# Side-chain swaps in an antibody Fv modelled against signal recognition particle 19 kDa protein

The target was signal recognition particle 19 kDa protein from Thermoprotei.

Target sequence: MRNTQQRKIIIWPVYFDSRYPRKGGRRAPLSFSVENPSLDLIAKAARASGLKIIIDENSKHPKTWFDSKGRIIVYTDLKKSEVIKRIGRELRNICRKERKK

Starting Fv, numbered sequentially along each chain: VH: DVQLQESGPSLVKPSQTLSLTCSVTGDSIRGKQWSWIRKFPGNRLEYMGYVSSKGNTFYNPSLKSRISITRDTSKNQYYLDLNSVTTEDTATYYCANGNGYYWGQGTLVTVSA VL: DIVLTQSPATLSVTPGNSVSLSCRASQSVYDILHWYQQKSHESPRLLIKFATTLGSGIPSRFSGSGSGTDFTLSINSVETEDFGMYFCQQLLTLLDTFGGGTKLEIK

Co-folded model of the target and the binder:
Amino acid sequence: MRNTQQRKIIIWPVYFDSRYPRKGGRRAPLSFSVENPSLDLIAKAARASGLKIIIDENSKHPKTWFDSKGRIIVYTDLKKSEVIKRIGRELRNICRKERKK
Amino acid sequence: DVQLQESGPSLVKPSQTLSLTCSVTGDSIRGKQWSWIRKFPGNRLEYMGYVSSKGNTFYNPSLKSRISITRDTSKNQYYLDLNSVTTEDTATYYCANGNGYYWGQGTLVTVSA
Amino acid sequence: DIVLTQSPATLSVTPGNSVSLSCRASQSVYDILHWYQQKSHESPRLLIKFATTLGSGIPSRFSGSGSGTDFTLSINSVETEDFGMYFCQQLLTLLDTFGGGTKLEIK
């Protein structure tokens, strides 16, 4: 059986950015947030949680300018709040391991 | 600790349906994604597809709608059906969790007359 | 599809020596790439997750490096239990793909 109607959930890096209050775009609790998370870090956390994704880069300058930051598209039938929670949990795990180095 | 175990027949005749079961222990399959992968003779690995948290699926286009992945959350199992098999479907079949951290031990399925 | 090309196909090594295995992607996969070891008649064993992070319980003689399109698995001072097949896997897209493998064998 083939199912081509999987839901698409848009996830922006700002959702997990501890520099911003919720009014400023953050959607995850601070305990699941990091400072200025990159798009590839968010993608990594999503894959670590087992979620299937596509990266949607909106970069104007591929050489390091990332003012627009891009987004990921999560293909899931989970609710968006659950997706954010799962990504945030994995972000915290990644950051703990990087601090130990 | 999550453990996965494949089960099913080791021999299937051409044109028949190959049917396998993955039994999961140590975690619930509810709310998570679960994959099937196969390894051909000659060591080529092929991702076959996954079943998502509510039963929706994604299949490798190379399997041309021959594939079906389903689940039964009450048994904590998910399943592979591959229709109209040929000898080229002879492979070791693995189940795995969505992030690739846990794999079953694999089951060799031979397609032969 | 993202094609992963592993080289060499076979690598003969004397135990105690160090080796490096290559995985190249046809387009950037960032660091969303795993390395697996598979010995005869066993399931794949996760060695390195996300290009550089050591899997749980994996000896420190294994390490991974690279990002984008060019990735390396290194084994420092190969031991006899390390012989077998090694695969890379990209997990960036909806369709995961695997490299063709490198067979590590005793010289």
């Amino acid at each position: 059986m083939r199912n081509t109607q999987q839901r698409k959930i848009i996830i922006w890096p700002v959702y997990f950015d501890s520099r911003y209050p919720r009014k400023g775009g953050r959607r995850a609790p601070l305990s699941f947030s990091v400072e200025n998370p990159s798009l590839d870090l968010i993608a990594k956390a999503a894959r670590a949680s087992g979620l299937k994704i596509i990266i949607d880069e909106n970069s104007k300058h591929p050489k390091t300018w990332f003012d627009s930051k891009g987004r990921i598209i999560v293909y899931t039938d989970l609710k968006k709040s659950e997706v954010i929670k799962r990504i945030g949990r994995e972000l915290r795990n990644i950051c703990r391991k990087e601090r130990k180095k | 600790d999550v453990q996965l175990q494949e089960s099913g027949p080791s021999l299937v005749k051409p044109s028949q349906t190959l049917s396998l079961t993955c039994s999961v222990t140590g975690d619930s399959i509810r709310g998570k994604q679960w994959s099937w992968i196969r390894k051909f003779p000659g060591n080529r690995l092929e991702y076959m597809g996954y079943v998502s948290s509510k039963g929706n699926t994604f299949y490798n286009p190379s399997l041309k709608s021959r594939i079906s992945i389903t689940r039964d959350t009450s048994k904590n199992q998910y399943y592979l059906d591959l229709n109209s098999v040929t000898t080229e479907d002879t492979a070791t079949y693995y189940c795995a969790n969505g992030n690739g951290y846990y794999w079953g031990q694999g089951t060799l399925v031979t397609v032969s007359a | 599809d993202i094609v992963l090309t592993q080289s060499p196909a076979t690598l003969s090594v004397t135990p105690g020596n160090s080796v490096s295995l290559s995985c190249r992607a046809s387009q950037s996969v960032y660091d969303i790439l795993h390395w697996y070891q598979q010995k005869s008649h066993e399931s794949p064993r996760l060695l390195i997750k996300f290009a550089t992070t050591l899997g749980s319980g994996i000896p420190s003689r294994f390490s991974g490096s690279g990002s984008g399109t060019d990735f390396t698995l290194s084994i420092n001072s190969v031991e006899t239990e390390d012989f077998g097949m090694y695969f890379c896997q990209q997990l960036l897209t909806l369709l995961d793909t695997f490299g063709g493998g490198t067979k590590l064998e005793i010289k």

All structures and outcomes described here are computed predictions, and no binding was measured.

## 1. Heavy-chain N56→S and light-chain Y30→F

The first variant combined heavy-chain N56→S in CDR-H2 with light-chain Y30→F in CDR-L1, and it outperformed the starting design in silico. N56 had packed against target Q6 and hydrogen-bonded to target D77. The shorter serine lay against target T4 and D77, bonding to D77 through both side chain and backbone. Heavy-chain G55 gained a backbone bond to that aspartate, while heavy-chain S52 and S53 lost their side-chain bonds to it.

Light-chain F30 gave up the tyrosine's hydrogen bond to target E57 but packed against target D40, I55 and E57. This variant alone could not apportion the gain, and both swaps were carried forward.

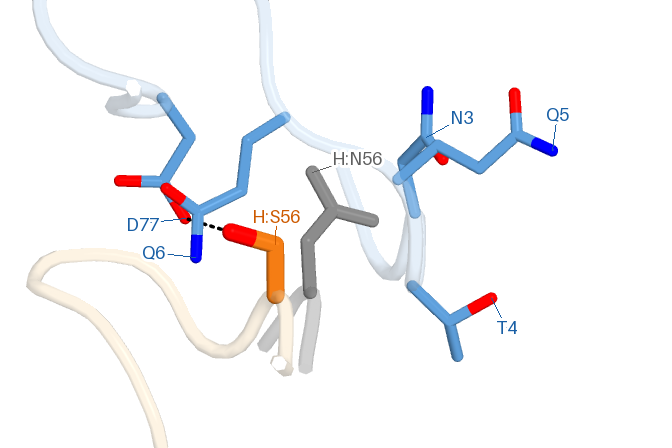
Heavy-chain N56→S near target T4, Q6 and D77, with the old side chain in gray, the new one in orange and target residues in blue. Each close-up shows one of several predicted models, with close polar atoms joined by dashes; the description keeps to bonds found in a majority of the models.

## 2. Heavy-chain S53→Q

With S53→Q in heavy-chain CDR-H2, the variant outperformed the best design so far in silico. Glutamine kept the serine's backbone bond to target D77 and its packing against L78, and added a hydrogen bond to target T76. Its longer side chain probably reached a polar partner too distant for serine. Elsewhere on the heavy chain, S52 recovered its bond to target D77, K54 settled against target L78 and Q33 against target K52. The swap was retained.

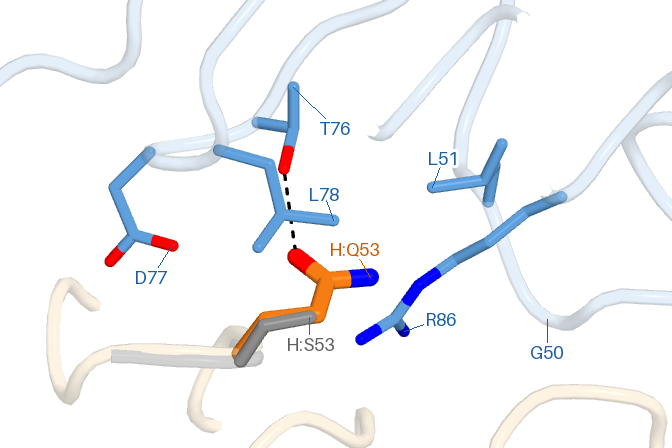
Heavy-chain S53→Q with target G50, T76, D77 and L78.

## 3. Heavy-chain Y101→R and light-chain F30→I

Pairing heavy-chain Y101→R in CDR-H3 with light-chain F30→I in CDR-L1 gave a variant that underperformed by a wide margin in silico. Y101 had only grazed target A48, and arginine found no stable partner. I30 still touched target D40 but lost I55 and E57, perhaps because a branched side chain covers less surface than a ring. Heavy-chain G98 and N99 also lost their hydrogen bonds to target R47 and A48, and light-chain I32 came away from target K44. Either swap could have been responsible, and both were discarded.

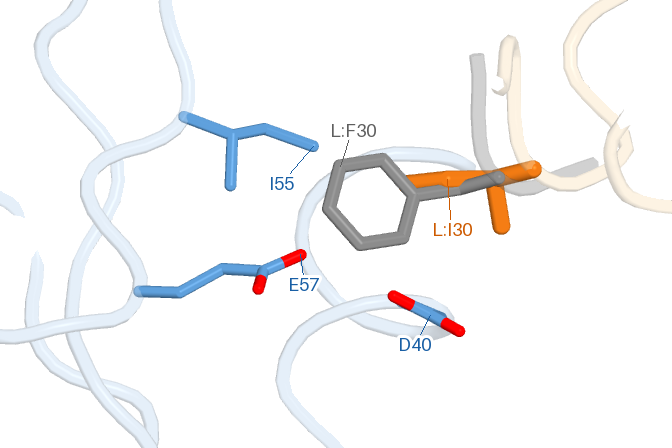
Light-chain F30→I beside target D40, I55 and E57.

## 4. Light-chain F30→Y

The reversal F30→Y in light-chain CDR-L1 performed on a par with the best design so far in silico. Tyrosine packed against target D40, I55 and E57 as phenylalanine had, and restored the hydrogen bond to E57. The ring therefore seemed to matter more than the hydroxyl, which suggested that the first variant owed its gain mainly to heavy-chain N56→S. F30 stayed.

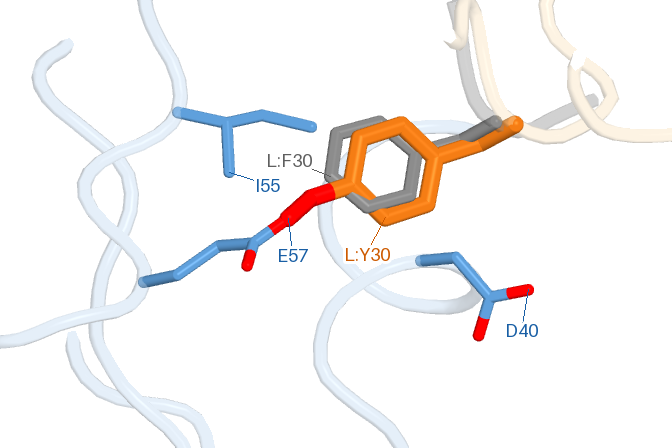
Light-chain F30→Y beside target D40, I55 and E57.

## 5. Light-chain T93→I

Swapping T93→I in light-chain CDR-L3 caused the variant to underperform in silico. Threonine had brushed target K52 and I53, whereas isoleucine brushed only I53, so the added hydrophobic bulk brought no real packing. Light-chain D96 gained a salt bridge to target R47. These contacts did not explain the decline, and T93 was kept.

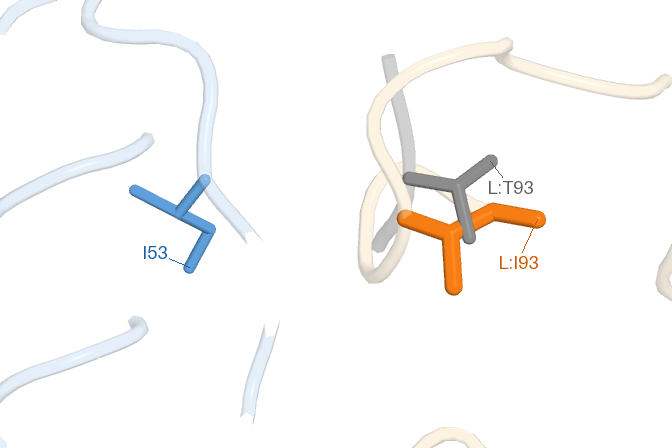
Light-chain T93→I near target I53.

## 6. Heavy-chain K54→R

K54→R in heavy-chain CDR-H2 left performance in silico about unchanged. Arginine preserved the backbone bond and packing with target D77 but lost the lysine's contact with L78. Heavy-chain Q53 gained a bond to the backbone of target G50, while light-chain D31 sat close to the like-charged target D40. Neither basic residue formed a salt bridge with D77, and a backbone bond is available to both, which may explain the tie. The swap was not adopted.

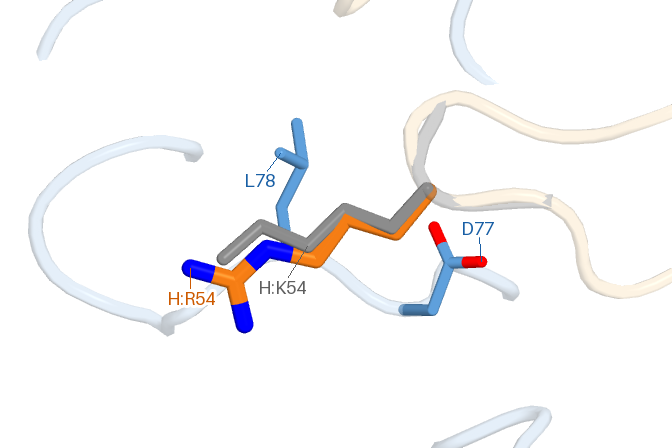
Heavy-chain K54→R next to target D77 and L78.

## 7. Heavy-chain G31→L

A variant carrying G31→L in heavy-chain CDR-H1 roughly matched the best design so far in silico. Leucine made the same backbone hydrogen bond to target R86 as glycine, and its side chain added no packing. The position apparently had room for a larger residue but offered nothing in return, so glycine remained.

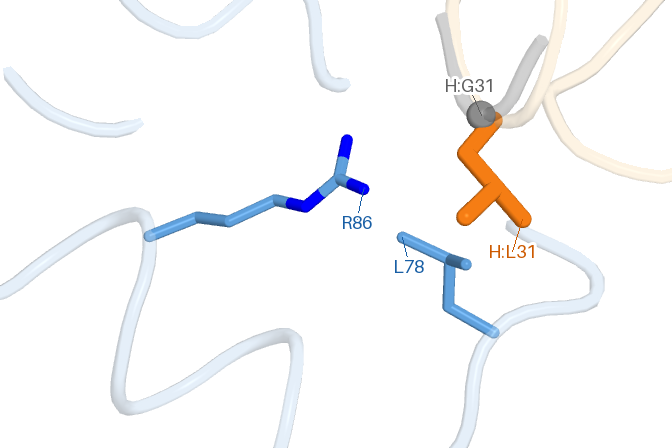
Heavy-chain G31→L near target L78 and R86.

## 8. Heavy-chain S56→T and light-chain F30→Y

Together, heavy-chain S56→T in CDR-H2 and light-chain F30→Y in CDR-L1 neither outperformed nor underperformed the best design so far in silico. Threonine preserved the serine's bonds and packing with target D77, touched target T4 and added a bond to target Q6, although heavy-chain S52 lost its bond to D77. Y30 again hydrogen-bonded to target E57. Since F30→Y had been neutral alone, either small hydroxyl side chain appeared to suit heavy-chain position 56. Neither swap was kept.

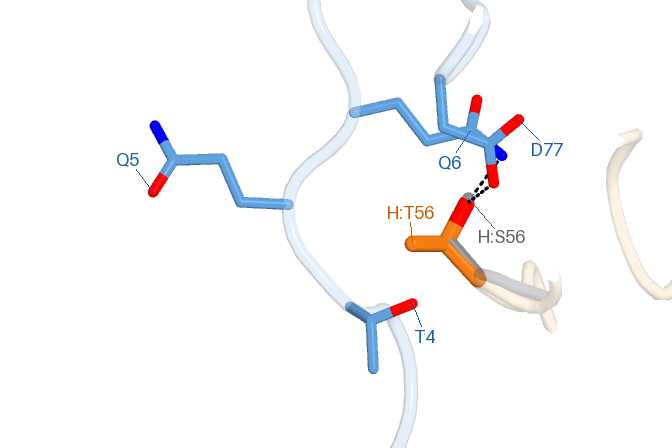
Heavy-chain S56→T among target T4, Q5, Q6 and D77.

## 9. Heavy-chain G98→A

The G98→A variant, altered in heavy-chain CDR-H3, underperformed in silico. Alanine kept the backbone bond to target R47 and brought its methyl group against target G50. However, heavy-chain Q33 and K54 lost their packing on target K52 and L78, respectively, and light-chain D31 lay near target D40. Even a small side chain may have disturbed the fit where this loop approached the target closely. Glycine was retained.

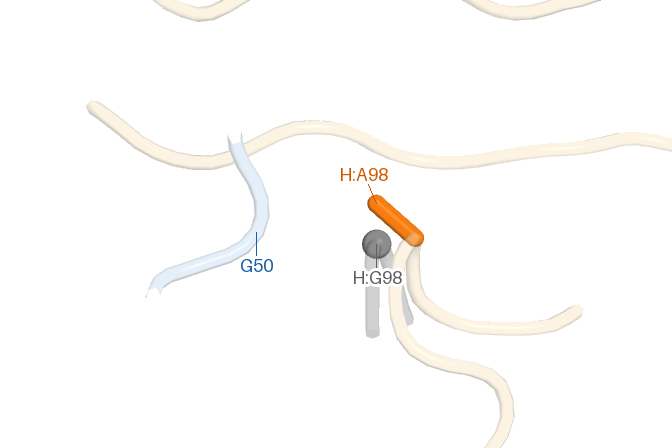
Heavy-chain G98→A next to target G50.

## 10. Heavy-chain N99→G

At the next CDR-H3 position, heavy-chain N99→G underperformed severely in silico. Asparagine had packed against target A48 and hydrogen-bonded to its backbone, whereas glycine made no lasting contact. An amide is well suited to bonding with exposed backbone at the end of a helix. Losing that anchor, perhaps along with some loop rigidity, was the likely cost, and the swap was dropped.

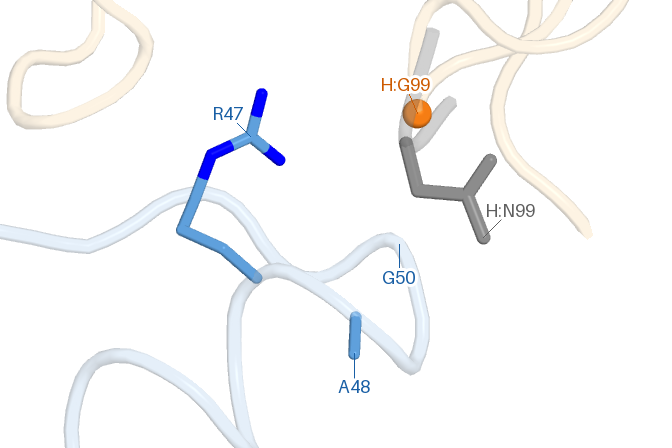
Heavy-chain N99→G with target R47, A48 and G50.

## 11. Heavy-chain S56→Y and G98→M

This variant joined heavy-chain S56→Y in CDR-H2 to G98→M in CDR-H3, and in silico it greatly underperformed the best design so far. Tyrosine packed against target T4, Q6 and D77 but lost the serine's hydrogen bonds to D77. Methionine kept the backbone bond to target R47 and pressed against target G50 and K52.

Surrounding contacts shifted as well. Heavy-chain Q33 left target K52 to bond with Q6 and the G50 backbone, and heavy-chain S52 met target Q6. Heavy-chain Y47 lost its bond to target K52, and heavy-chain K54 lost target L78. The result was consistent with crowding at positions suited to small residues, though the share of each swap was unresolved. Both were rejected.

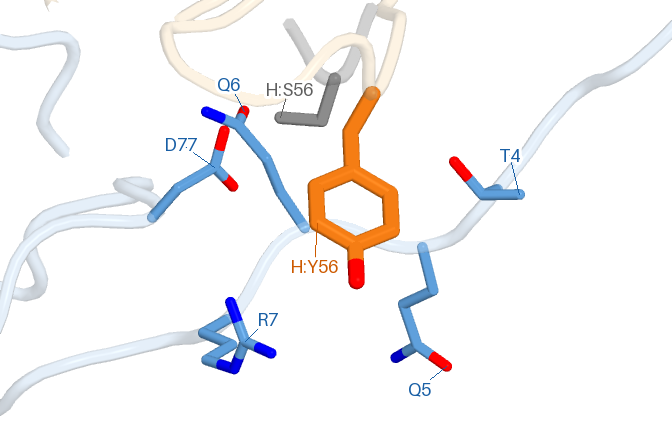
Heavy-chain S56→Y among target T4, Q6, R7 and D77.

## 12. Heavy-chain T57→S

In silico, T57→S in heavy-chain CDR-H2 made little difference. Threonine had lightly touched target R2, N3, T4 and Q6, and serine held no steady contact. Heavy-chain S56 lost its packing on target D77, and light-chain D31 again lay near target D40. The threonine's contacts with the target's N-terminal segment seemed to contribute little in this design, which went forward unchanged.

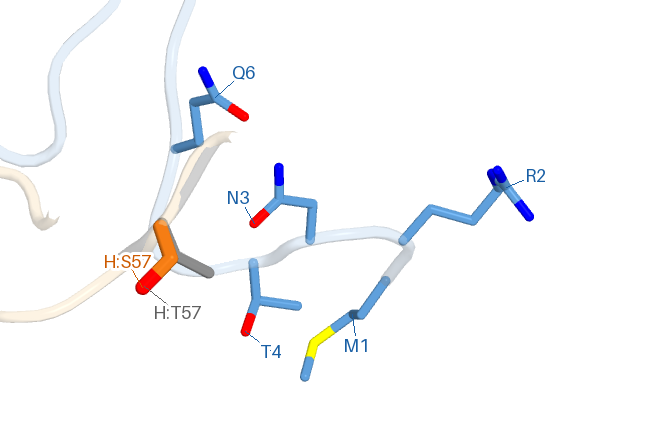
Heavy-chain T57→S alongside target R2, N3, T4 and Q6.

## 13. Light-chain D96→Q

After D96→Q in light-chain CDR-L3, the variant underperformed drastically in silico. Aspartate had formed a salt bridge with target K52 and, in some models, with R47. The variant could not be placed reliably on the target, so no contacts could be assigned to glutamine. A neutral amide cannot balance these basic side chains, which suggested that the negative charge helped to fix the binding orientation. D96 was preserved.

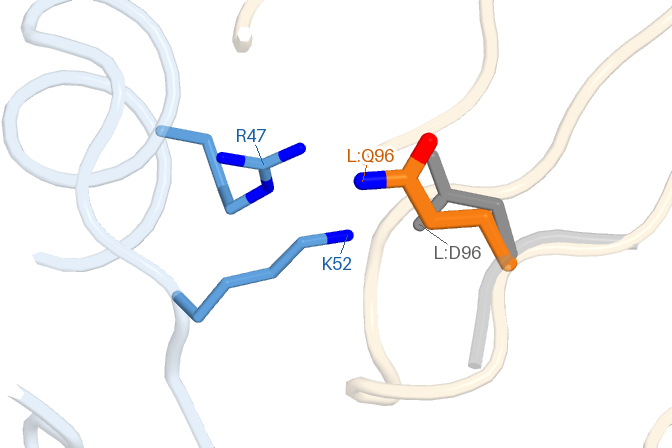
Light-chain D96→Q, overlaid on the earlier design's pose, with target R47 and K52.

## 14. Heavy-chain Q33→E and Q53→S

Heavy-chain Q33→E in CDR-H1, combined with Q53→S in CDR-H2, underperformed heavily in silico. Q33 had packed against target K52, and Q53 had engaged target T76, D77 and L78. The variant's position on the target was too uncertain for new contacts to be read. Earlier designs had docked with S53, so suspicion fell on the glutamate or the combination, but Q33→E was never tested alone. Both glutamines stayed.

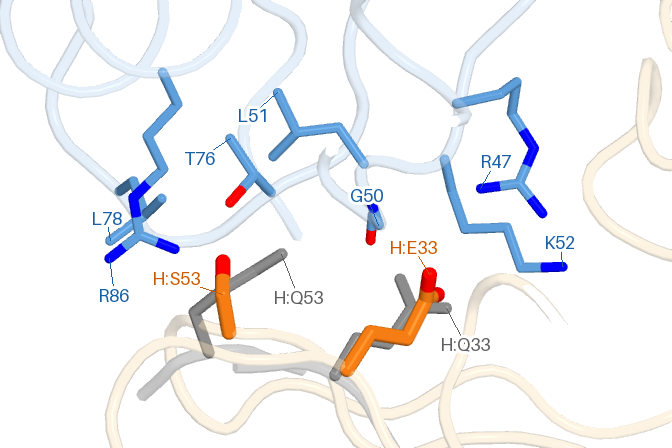
Heavy-chain Q33→E and Q53→S, overlaid on the earlier design's pose, with target R47, K52, T76 and L78.

## 15. Heavy-chain K54→N and light-chain D31→W

The variant with heavy-chain K54→N in CDR-H2 and light-chain D31→W in CDR-L1 underperformed in silico. Asparagine kept the lysine's contacts with target D77 and added a bond to its backbone, but lost target L78. Tryptophan replaced the salt bridge to target K44 with a bond to D40 and broad packing along the helix at D40, A43, K44 and R47.

Heavy-chain N99 gained a bond to the target R47 backbone, but heavy-chain Y47, Q53 and G98 lost bonds to target K52, D77 and R47, respectively. The new contacts may have come at the expense of established ones. Neither swap was isolated, and neither was carried forward.

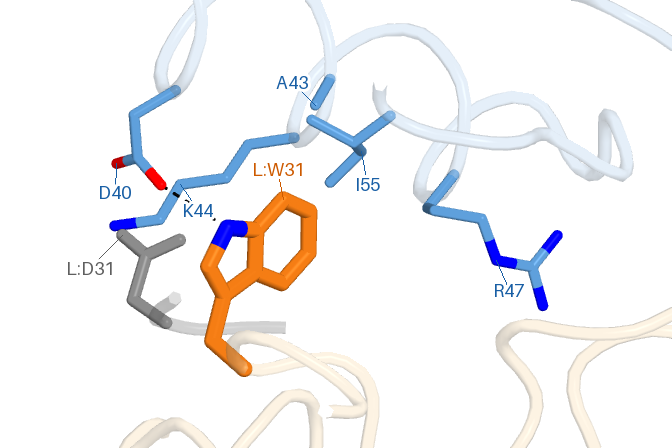
Light-chain D31→W against target D40, A43, K44 and R47.

## 16. Light-chain D31→S

Light-chain D31→S in CDR-L1 outperformed the best design so far in silico. Serine gave up the salt bridge to target K44 and hydrogen-bonded to target D40 through both side chain and backbone. In several earlier models, D31 had lain close to that acidic residue. A small neutral donor probably turned a repulsion into a favorable contact without adding bulk. The swap was adopted.

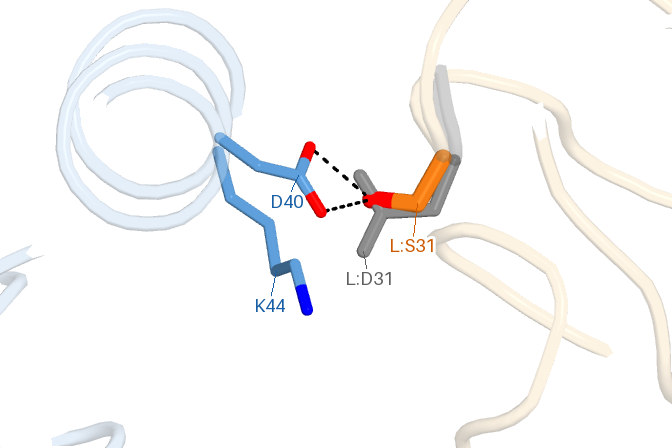
Light-chain D31→S beside target D40 and K44.

## 17. Heavy-chain Y50→D

Y50→D in heavy-chain CDR-H2 finished about level with the best design so far in silico. Tyrosine had bonded to target Q6 and packed against Q6 and K52. Aspartate lost Q6 but stayed against K52 and formed a salt bridge with it, while heavy-chain Y47 lost its bond to that lysine. Heavy-chain F58 gained packing on target K52, light-chain L94 met target I54, and light-chain D96 paired with target R47. Gains and losses apparently offset each other, and Y50 was kept.

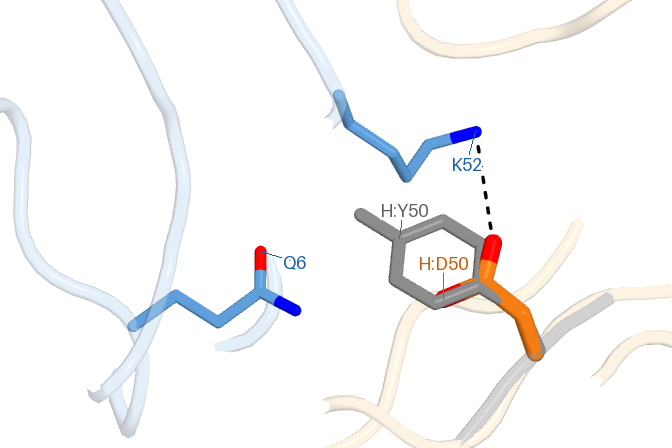
Heavy-chain Y50→D with target Q6 and K52.

## The resulting design and what the target favors

The best design overall was variant 16, carrying heavy-chain S53→Q and N56→S with light-chain Y30→F and D31→S. It far outperformed the starting design in silico, and its interface was predicted with confidence.

Final sequence: VH: DVQLQESGPSLVKPSQTLSLTCSVTGDSIRGKQWSWIRKFPGNRLEYMGYVSQKGSTFYNPSLKSRISITRDTSKNQYYLDLNSVTTEDTATYYCANGNGYYWGQGTLVTVSA VL: DIVLTQSPATLSVTPGNSVSLSCRASQSVFSILHWYQQKSHESPRLLIKFATTLGSGIPSRFSGSGSGTDFTLSINSVETEDFGMYFCQQLLTLLDTFGGGTKLEIK

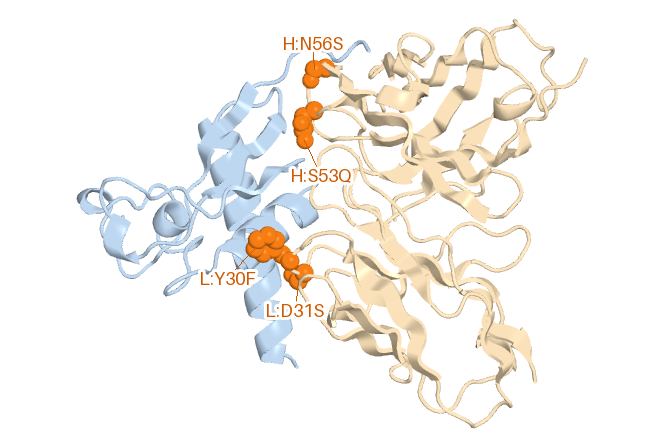
The final complex, with the target in pale blue, the Fv in pale orange and side chains that differ from the start as orange spheres.

Along the target's D40–A48 helix, the predictions favored an aromatic ring at light-chain position 30, a small neutral donor at light-chain 31, and glycine and asparagine at heavy-chain 98 and 99. Light-chain I32, F50 and L91 supplied packing around target R47 but were not varied. At target K52, the models favored an acidic partner at light-chain 96, with heavy-chain Q33, Y47 and Y50 and light-chain L94 around it.

Around target T76–L78, the predictions favored glutamine at heavy-chain 53, a small hydroxyl side chain at heavy-chain 56, and CDR-H2 backbone bonds to D77. Heavy-chain T57, F58 and Y59 also met target R2–T4 in the final model. Heavy-chain 31, 50, 54 and 57 each tolerated the single swap tried alone there, without benefit.

The predictions argued against an acid facing target D40, a side chain at heavy-chain 98, isoleucine at light-chain 93, and the loss of heavy-chain N99 or the light-chain D96 charge. Large residues at heavy-chain 56 and light-chain 31 were also suspect, although they were tested only in pairs of swaps. Added contacts did not reliably improve a design, and the models favored side chains that matched the local charge and space while leaving the existing anchors in place.